# Binder design against a Verrucomicrobiaceae response regulator

The target was a response regulator from Verrucomicrobiaceae, possibly a single domain of the full protein.

Target sequence: MGVAADRGIIVVDDDPGMSRAITRMLMLGGWSARAFESAEDLMASAELERAALLILDIQLPGLSGLDLHQQLQSSHGSLPVIFITGEDRPVFRERALRAGATAYLTKPFPGQELMDAVRRHFEPAGNPPKAIP

Starting minibinder sequence: SLEEARQELKNVKKGYKFIKKLEIKHKKSKKANEAFLKELVEKGEDPELQERLRRAIARIKRLLKLVPKELKEIKREIAEAKRAVAEAEARS

In silico complex, binder last:
Amino acid sequence: MGVAADRGIIVVDDDPGMSRAITRMLMLGGWSARAFESAEDLMASAELERAALLILDIQLPGLSGLDLHQQLQSSHGSLPVIFITGEDRPVFRERALRAGATAYLTKPFPGQELMDAVRRHFEPAGNPPKAIP
Amino acid sequence: SLEEARQELKNVKKGYKFIKKLEIKHKKSKKANEAFLKELVEKGEDPELQERLRRAIARIKRLLKLVPKELKEIKREIAEAKRAVAEAEARS
């Protein structure tokens, strides 16, 4: 059952274990997610047109996730992003902040931290009502 | 390497624990929504909220139905990671 305006989450990470873990968590949290192993695969995909949120590994082979996001904003306009990195460097953090990233997560991260960041993006205001997720 | 294999095993095990936590959260949320819906129905109150609660309960039920399959897959991934650790230990 889709929502007509529902748009998915795109994950780009070349580690298949990480990709599976992230998409599984998102699916069981109630979100639609599609994973890509490379920047090229994402850019060739029609899924980019319907994306509501990107989750990008900074340390991709070839084009970094930071550079990928910059290119996508140039060609597709502003796209919300969460960056994930195996190595926390000040330059990565600075670039993520300047890009307006919703979150910046260092691997390994608690699954709840990712889920909270995604939830904040889609449900930004107010506390949920009693007994409704 | 052995260290990489051990880290992967640790990561997959953490993933299993996280999915179990999500299952518990969904069960608690379903239970709370059901109790609130029952209260509103008994009092004949707020049909719009009743409908929202019914939709939320249905969505949670669908998510809970996915959990057994996903846990089975993670158990398979843990077994694979354990074998990778054992192979790396034999080589070191």
């Amino acid at each position: 059952m889709g929502v007509a305006a529902d748009r998915g989450i795109i994950v780009v990470d070349d580690d298949p274990g990480m990709s599976r873990a992230i998409t599984r968590m998102l699916m069981l949290g109630g979100w639609s997610a599609r994973a890509f192993e490379s920047a090229e695969d994402l850019m060739a995909s029609a899924e980019l047109e319907r994306a509501a949120l990107l989750i990008l590994d900074i340390q991709l082979p070839g084009l970094s996730g930071l550079d990928l996001h910059q290119q996508l904003q140039s060609s597709h306009g502003s796209l919300p992003v969460i960056f994930i990195t195996g190595e926390d460097r000040p330059v990565f953090r600075e670039r993520a902040l300047r890009a307006g990233a919703t979150a910046y997560l260092t691997k390994p991260f608690p699954g709840q931290e990712l889920m909270d960041a995604v939830r904040r993006h889609f449900e930004p205001a107010g506390n949920p009502p009693k007994a409704i997720p | 390497s052995l260290e990489e294999a051990r880290q992967e095993l640790k990561n997959v095990k953490k993933g299993y624990k996280f999915i179990k936590k999500l299952e518990i959260k969904h069960k608690k949320s379903k239970k709370a929504n059901e109790a609130f819906l029952k209260e509103l129905v008994e009092k004949g109150e707020d049909p719009e909220l009743q409908e929202r609660l019914r939709r939320a309960i249905a969505r949670i039920k669908r998510l809970l139905k996915l959990v057994p399959k996903e846990l089975k897959e993670i158990k398979r991934e843990i077994a694979e990671a354990k074998r990778a650790v054992a192979e790396a230990e034999a080589r070191s």

All structures and effects on binding described here were computed, and none was tested by experiment.

## Trial 1: positions 15 and 29

The swaps G15->E and S29->N, both in the binder's first helix, together scored above the starting design. Glycine had made no steady contact, whereas E15 packed against target A21 and formed a salt bridge with target R24. Position 29 only grazed the target's C-terminal tail before and after, and binder I19 lost its contact with R24.

Glutamate supplies a charge complementary to arginine and favors a helix more than glycine does. It was the likelier source of the gain, although it was not tested alone. Both swaps entered the parent sequence, the best design so far, on which the next trial was built.

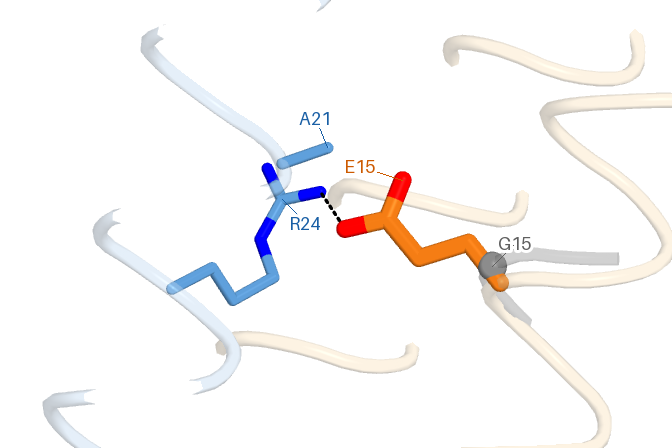
G15->E beside target A21 and R24, with the old side chain in gray, the new one in orange and the target's residues in blue. Only one of the repeated predictions is pictured each time, with dashes for its possible hydrogen bonds; the text counts only contacts that most of the models share.

## Trial 2: positions 22 and 70

With L22->I in the first helix and E70->L in the second, the design scored level with the parent sequence. Isoleucine packed on target L28 as leucine had. L70 kept the glutamate's packing on target R24 and L28 but lost the M27 contact and the salt bridge to R24, while binder V67 gained a contact with L28. Extra hydrophobic packing may have offset the lost charge pair. Neither swap was kept.

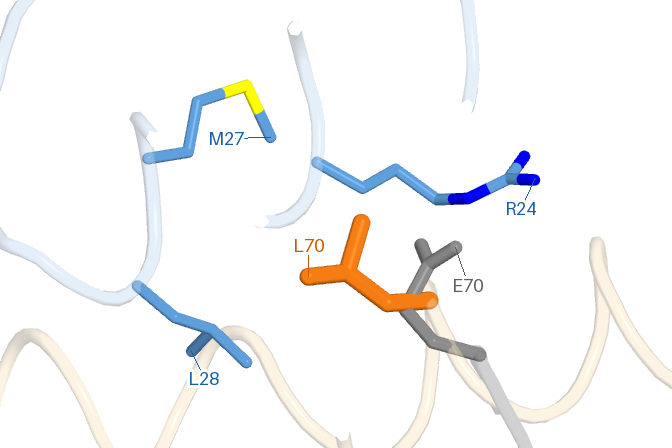
E70->L with target R24, M27 and L28.

## Trial 3: positions 4, 10 and 11

Three swaps early in the first helix, E4->K, K10->Q and N11->M, gave a design that was superior by the score. N11 had only brushed target P108, but M11 packed against M18, P108 and F109. Q10 also packed on P108, where lysine had made no steady contact, and K4 came just within reach of target D15.

Nearby, binder Q7 gained a hydrogen bond to the backbone of target G86 and packed on K107. Less favorably, binder E8 now lay near the like charge of target D15, and binder E70 lost its salt bridge. A flexible, nonpolar methionine plausibly suited the hydrophobic patch better than a short amide, but the credit belonged to the group. All three swaps were carried forward.

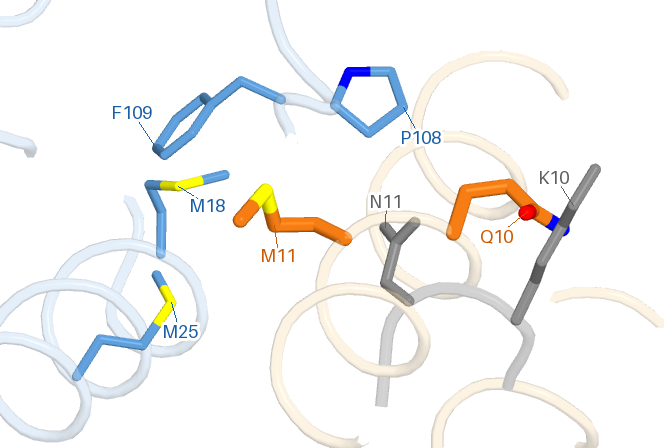
N11->M and K10->Q with target M18, M25, P108 and F109.

## Trial 4: position 8

The single swap E8->L, in the first helix, scored above the parent sequence. The glutamate had sat close to the negatively charged target D15. Leucine instead packed on G17 and M18 in the adjoining target helix. The gain probably reflected both relief of repulsion and new nonpolar contact, since glycine leaves room for a partner's side chain to approach closely. L8 joined the parent sequence.

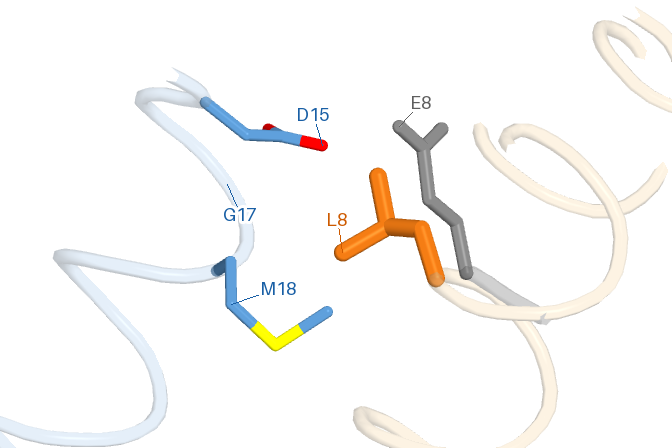
E8->L near target D15, G17 and M18.

## Trial 5: position 33

N33->Y, farther along the first helix, left the score essentially unchanged. Asparagine had hydrogen-bonded to the backbone of target A131, whereas tyrosine packed on P133. Aromatic rings often sit well against proline, but exchanging one contact with the tail for another brought no net benefit. N33 was retained.

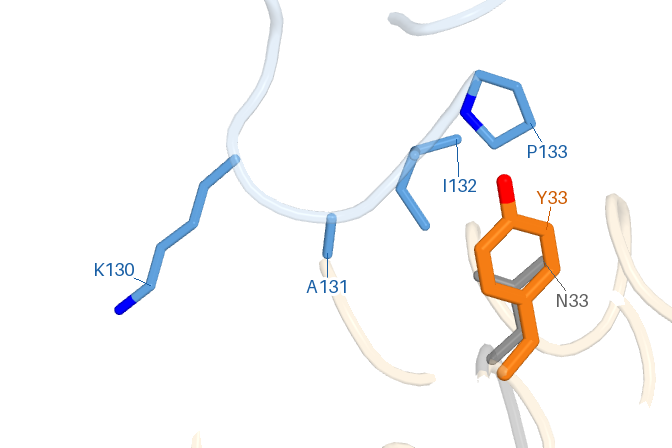
N33->Y beside target K130, A131, I132 and P133.

## Trial 6: positions 14, 19 and 29

The first-helix combination K14->L, I19->F and N29->K scored far below the parent sequence. L14 preserved the lysine's packing on target P108 and F109 and added P110, while position 29 remained marginal. I19 had packed on target M25 and L28, but F19 lay against R24 and L28. Binder E15 gained packing on R24, while binder L66 and E70 both lost L28.

The larger ring at position 19 may have disturbed how the two helices shared target L28, though the other swaps could also have contributed. All three were discarded.

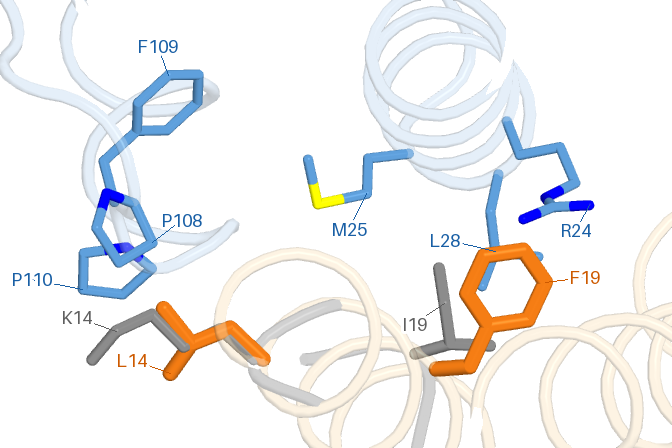
K14->L and I19->F with target R24, M25, L28, P108, F109 and P110.

## Trial 7: positions 19, 49 and 59

I19->W in the first helix, with L49->N and R59->I in the second, was greatly inferior by the score. Tryptophan packed on target M27 and L28, giving up the isoleucine's contact with M25. N49 lost the leucine's faint contact with target I132, and I59 packed on P133, which arginine had only skimmed. Binder E15 again gained packing on R24, but L66 lost L28, and E70 lost both R24 and L28.

As in trial 6, an aromatic residue at position 19 coincided with loss of second-helix contacts. This suggested a size limit there, without isolating it. The parent sequence stood.

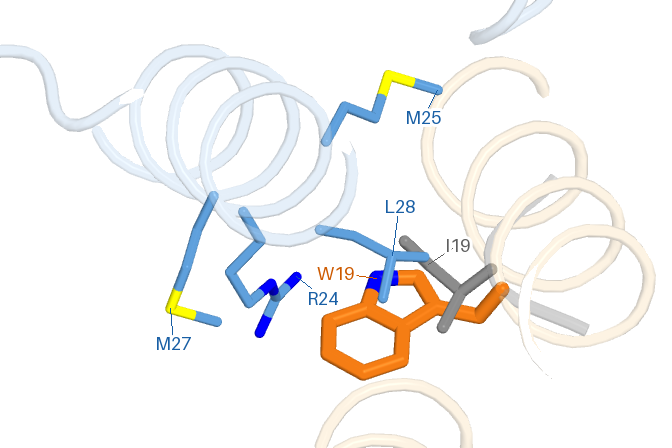
I19->W with target R24, M25, M27 and L28.

## Trial 8: position 33

Lengthening a first-helix amide through N33->Q produced about the same score as the parent sequence. The hydrogen bond to the backbone of target A131 disappeared, leaving only glancing contacts with I132 and P133. Together with the tyrosine result, this implied that the bond contributed little to predicted binding. The swap was not adopted.

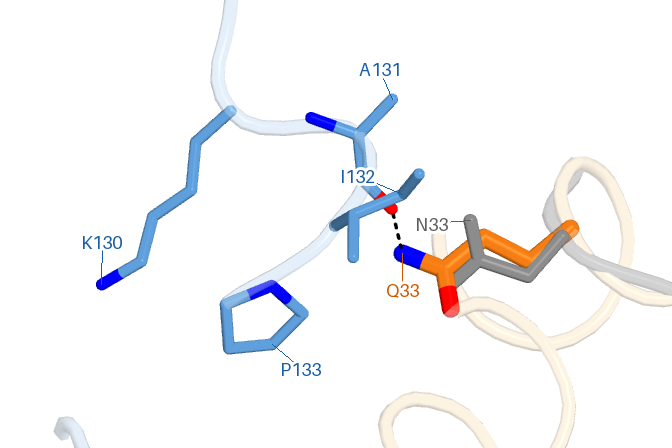
N33->Q beside target K130, A131, I132 and P133.

## Trial 9: positions 53, 63 and 66

A design carrying L53->G, L63->Q and L66->I, all in the second helix, scored below the parent sequence. Glycine lost the leucine's packing on target I132. L63 had packed on target L28, but Q63 made only light contact with the stretch from M27 to G30. I66 kept L28 and added M27.

Reduced hydrophobic contact at positions 53 and 63 could explain the decline, as could the destabilizing effect of glycine within a helix. None of the swaps was kept.

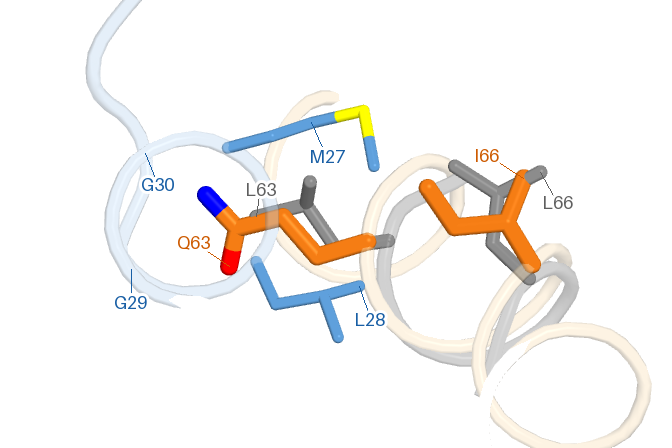
L63->Q and L66->I with target M27, L28, G29 and G30.

## Trial 10: position 59

By the score, R59->Q in the second helix was indistinguishable from the parent sequence. Arginine had barely reached target P133, and glutamine packed instead on M1. Both contacts involved chain ends, which are often mobile and may offer little stable grip. R59 stayed.

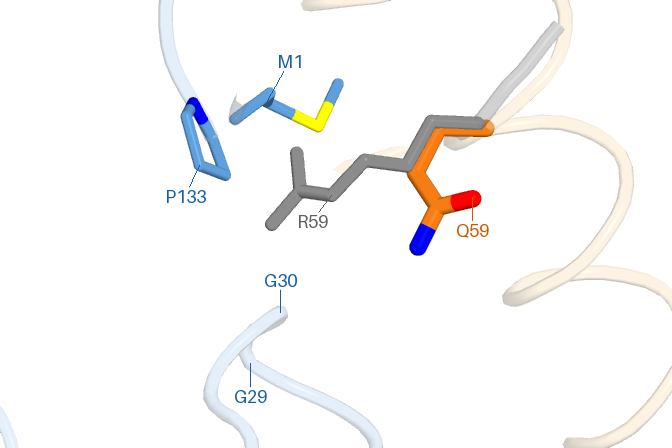
R59->Q with target M1, G29, G30 and P133.

## Trial 11: position 60

Trimming a second-helix side chain with I60->V made no appreciable difference to the score. Valine lost the isoleucine's slight contact with target P133, while binder L49 gained packing on I132. Small rearrangements along the tail again seemed unimportant, and the parent sequence was unchanged.

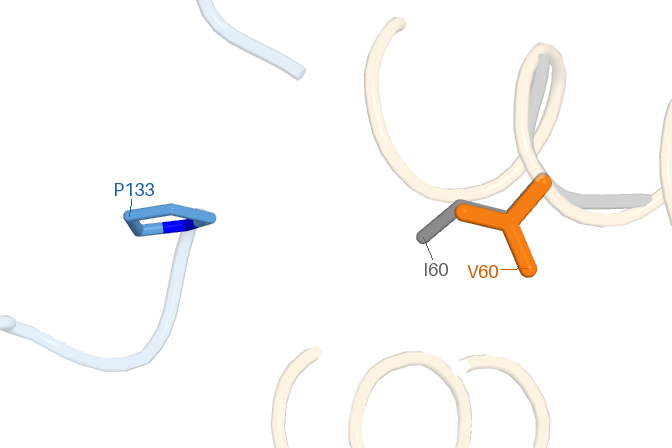
I60->V near target P133.

## Trial 12: positions 22 and 63

Pairing L22->F in the first helix with L63->Q in the second gave a design that scored far below the parent sequence. F22 still packed on target L28 but lost the leucine's contact with G29. Q63 replaced packing on L28 with a hydrogen bond to its backbone. Meanwhile, binder H26 lost its own bond to that backbone, I19 lost target M25, and E70 lost L28.

Extra bulk at position 22 and polarity at position 63 may together have disrupted the fit around L28. Both designs containing Q63 had fallen in score, but each included other changes. The pair was dropped.

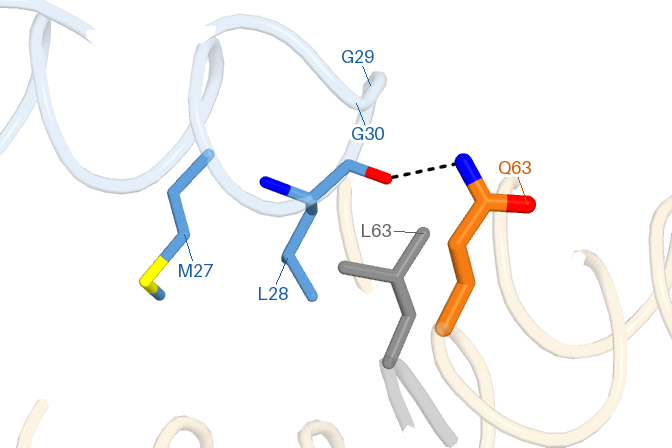
L63->Q with target M27, L28, G29 and G30.

## Trial 13: positions 15, 33 and 74

E15->V and N33->I in the first helix, with I74->D in the second, proved markedly inferior by the score. Valine kept the packing on target A21 and M25 but could not retain the salt bridge to R24. D74 packed on R24, as isoleucine had, and added a salt bridge of its own. I33 lost the bond to target A131 and made no steady contact.

Elsewhere, binder K4 paired with target D14, K14 reached P110, and F18 reached L28. However, binder I19 lost M25, and both H26 and L63 lost their interactions with L28. Since earlier swaps at position 33 had been neutral, positions 15 and 74 were the stronger suspects: a salt bridge to R24 from elsewhere apparently did not make up for the losses. The swaps were rejected.

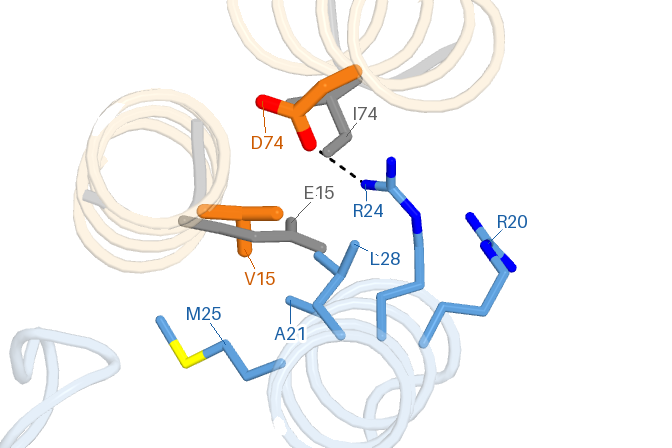
E15->V and I74->D with target R20, A21, R24, M25 and L28.

## Trial 14: positions 15, 33 and 66

The score fell far below that of the parent sequence with E15->R and N33->H in the first helix and L66->A in the second. The variant could not be placed reliably on the target, so its contacts were unknown. In the parent sequence, E15 had packed on target A21 and M25 and paired with R24, N33 had bonded to A131, and L66 had packed on L28.

Arginine at position 15 would be expected to repel R24, and alanine would offer L28 less surface. These remained chemical inferences, and no swap was kept.

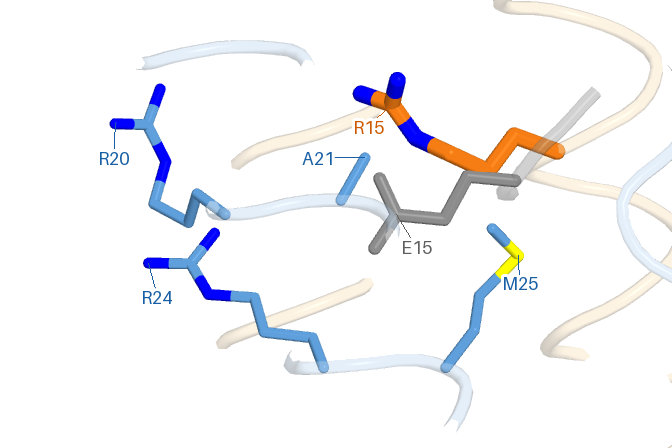
E15->R with target R20, A21, R24 and M25.

## Trial 15: positions 11 and 74

Combining M11->N in the first helix with I74->W in the second made the design strongly inferior by the score. Again, no dependable bound arrangement emerged. M11 had packed against target M18, M25, P108 and F109, a patch that asparagine would probably fill poorly. Tryptophan might also have crowded target R24, where I74 had packed. The result was consistent with an important role for M11 but did not separate the two effects. Both swaps were discarded.

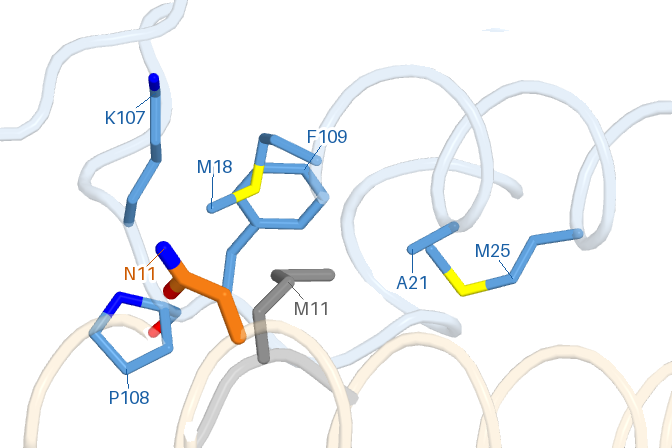
M11->N, with the variant laid onto the earlier design's pose, beside target M18, A21, M25, K107, P108 and F109.

## Trial 16: positions 53, 60 and 70

The second-helix swaps L53->I, I60->L and E70->A scored on a par with the parent sequence. Packing on target I132 dwindled to a light touch at position 53, and position 60 lost its faint contact with P133. A70 still packed on target R24 but no longer on L28.

Binder E73 gained a salt bridge with R24, E15 gained packing on R24, and L63 reached target G30, perhaps compensating for these losses. As in trial 2, glutamate at position 70 appeared replaceable. The parent sequence was retained.

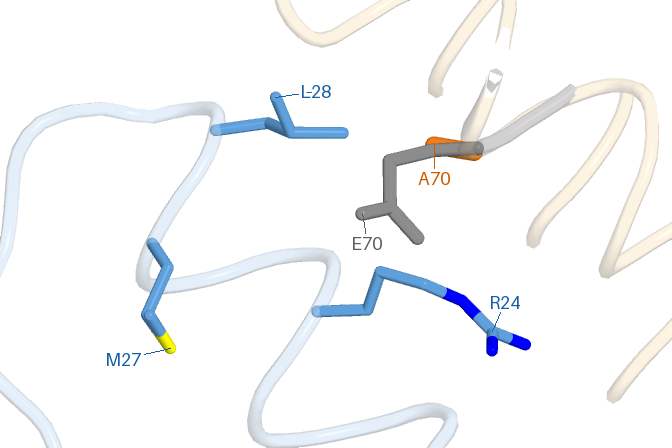
E70->A with target R24, M27 and L28.

## The best design

The best design came from trial 4 and carried E4->K, E8->L, K10->Q, N11->M, G15->E and S29->N, all in the first helix. It scored far above the starting design, and its interface was predicted with confidence.

Final sequence: SLEKARQLLQMVKKEYKFIKKLEIKHKKNKKANEAFLKELVEKGEDPELQERLRRAIARIKRLLKLVPKELKEIKREIAEAKRAVAEAEARS

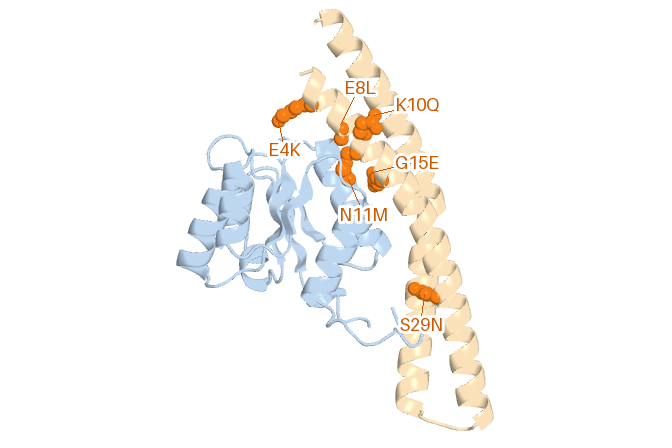
The whole final complex, with the target in pale blue, the binder in pale orange and the side chains that differ from the start as orange spheres.

## What the target wants from a binder

The predictions favored a long helix presenting a largely nonpolar face. Binder L8 covered target G17 and M18, M11 filled the patch formed by M18, M25, P108 and F109, and F18 lay against M25, G111, Q112 and M115. Binder Q7, Q10 and K14 extended the interface onto the neighboring loops. Leucine in place of an acid at position 8, near target D15, was the only gain traced to a single swap.

Around target L28, the predictions favored medium-sized aliphatic side chains at binder positions 19, 22, 63 and 66, with H26 bonding to the target backbone. At target R24, they favored glutamate at binder position 15, accompanied by I74 packing and by E77 pairing with both R20 and R24. Positions 33, 59, 60 and 70 tolerated some substitutions without improvement.

The predictions argued against aromatic residues at positions 19 and 22, glutamine at 63, asparagine at 11, loss of the acid at 15, and aspartate or tryptophan at 74. Each of these warnings came from combined swaps, so each is a reason for caution rather than an isolated effect.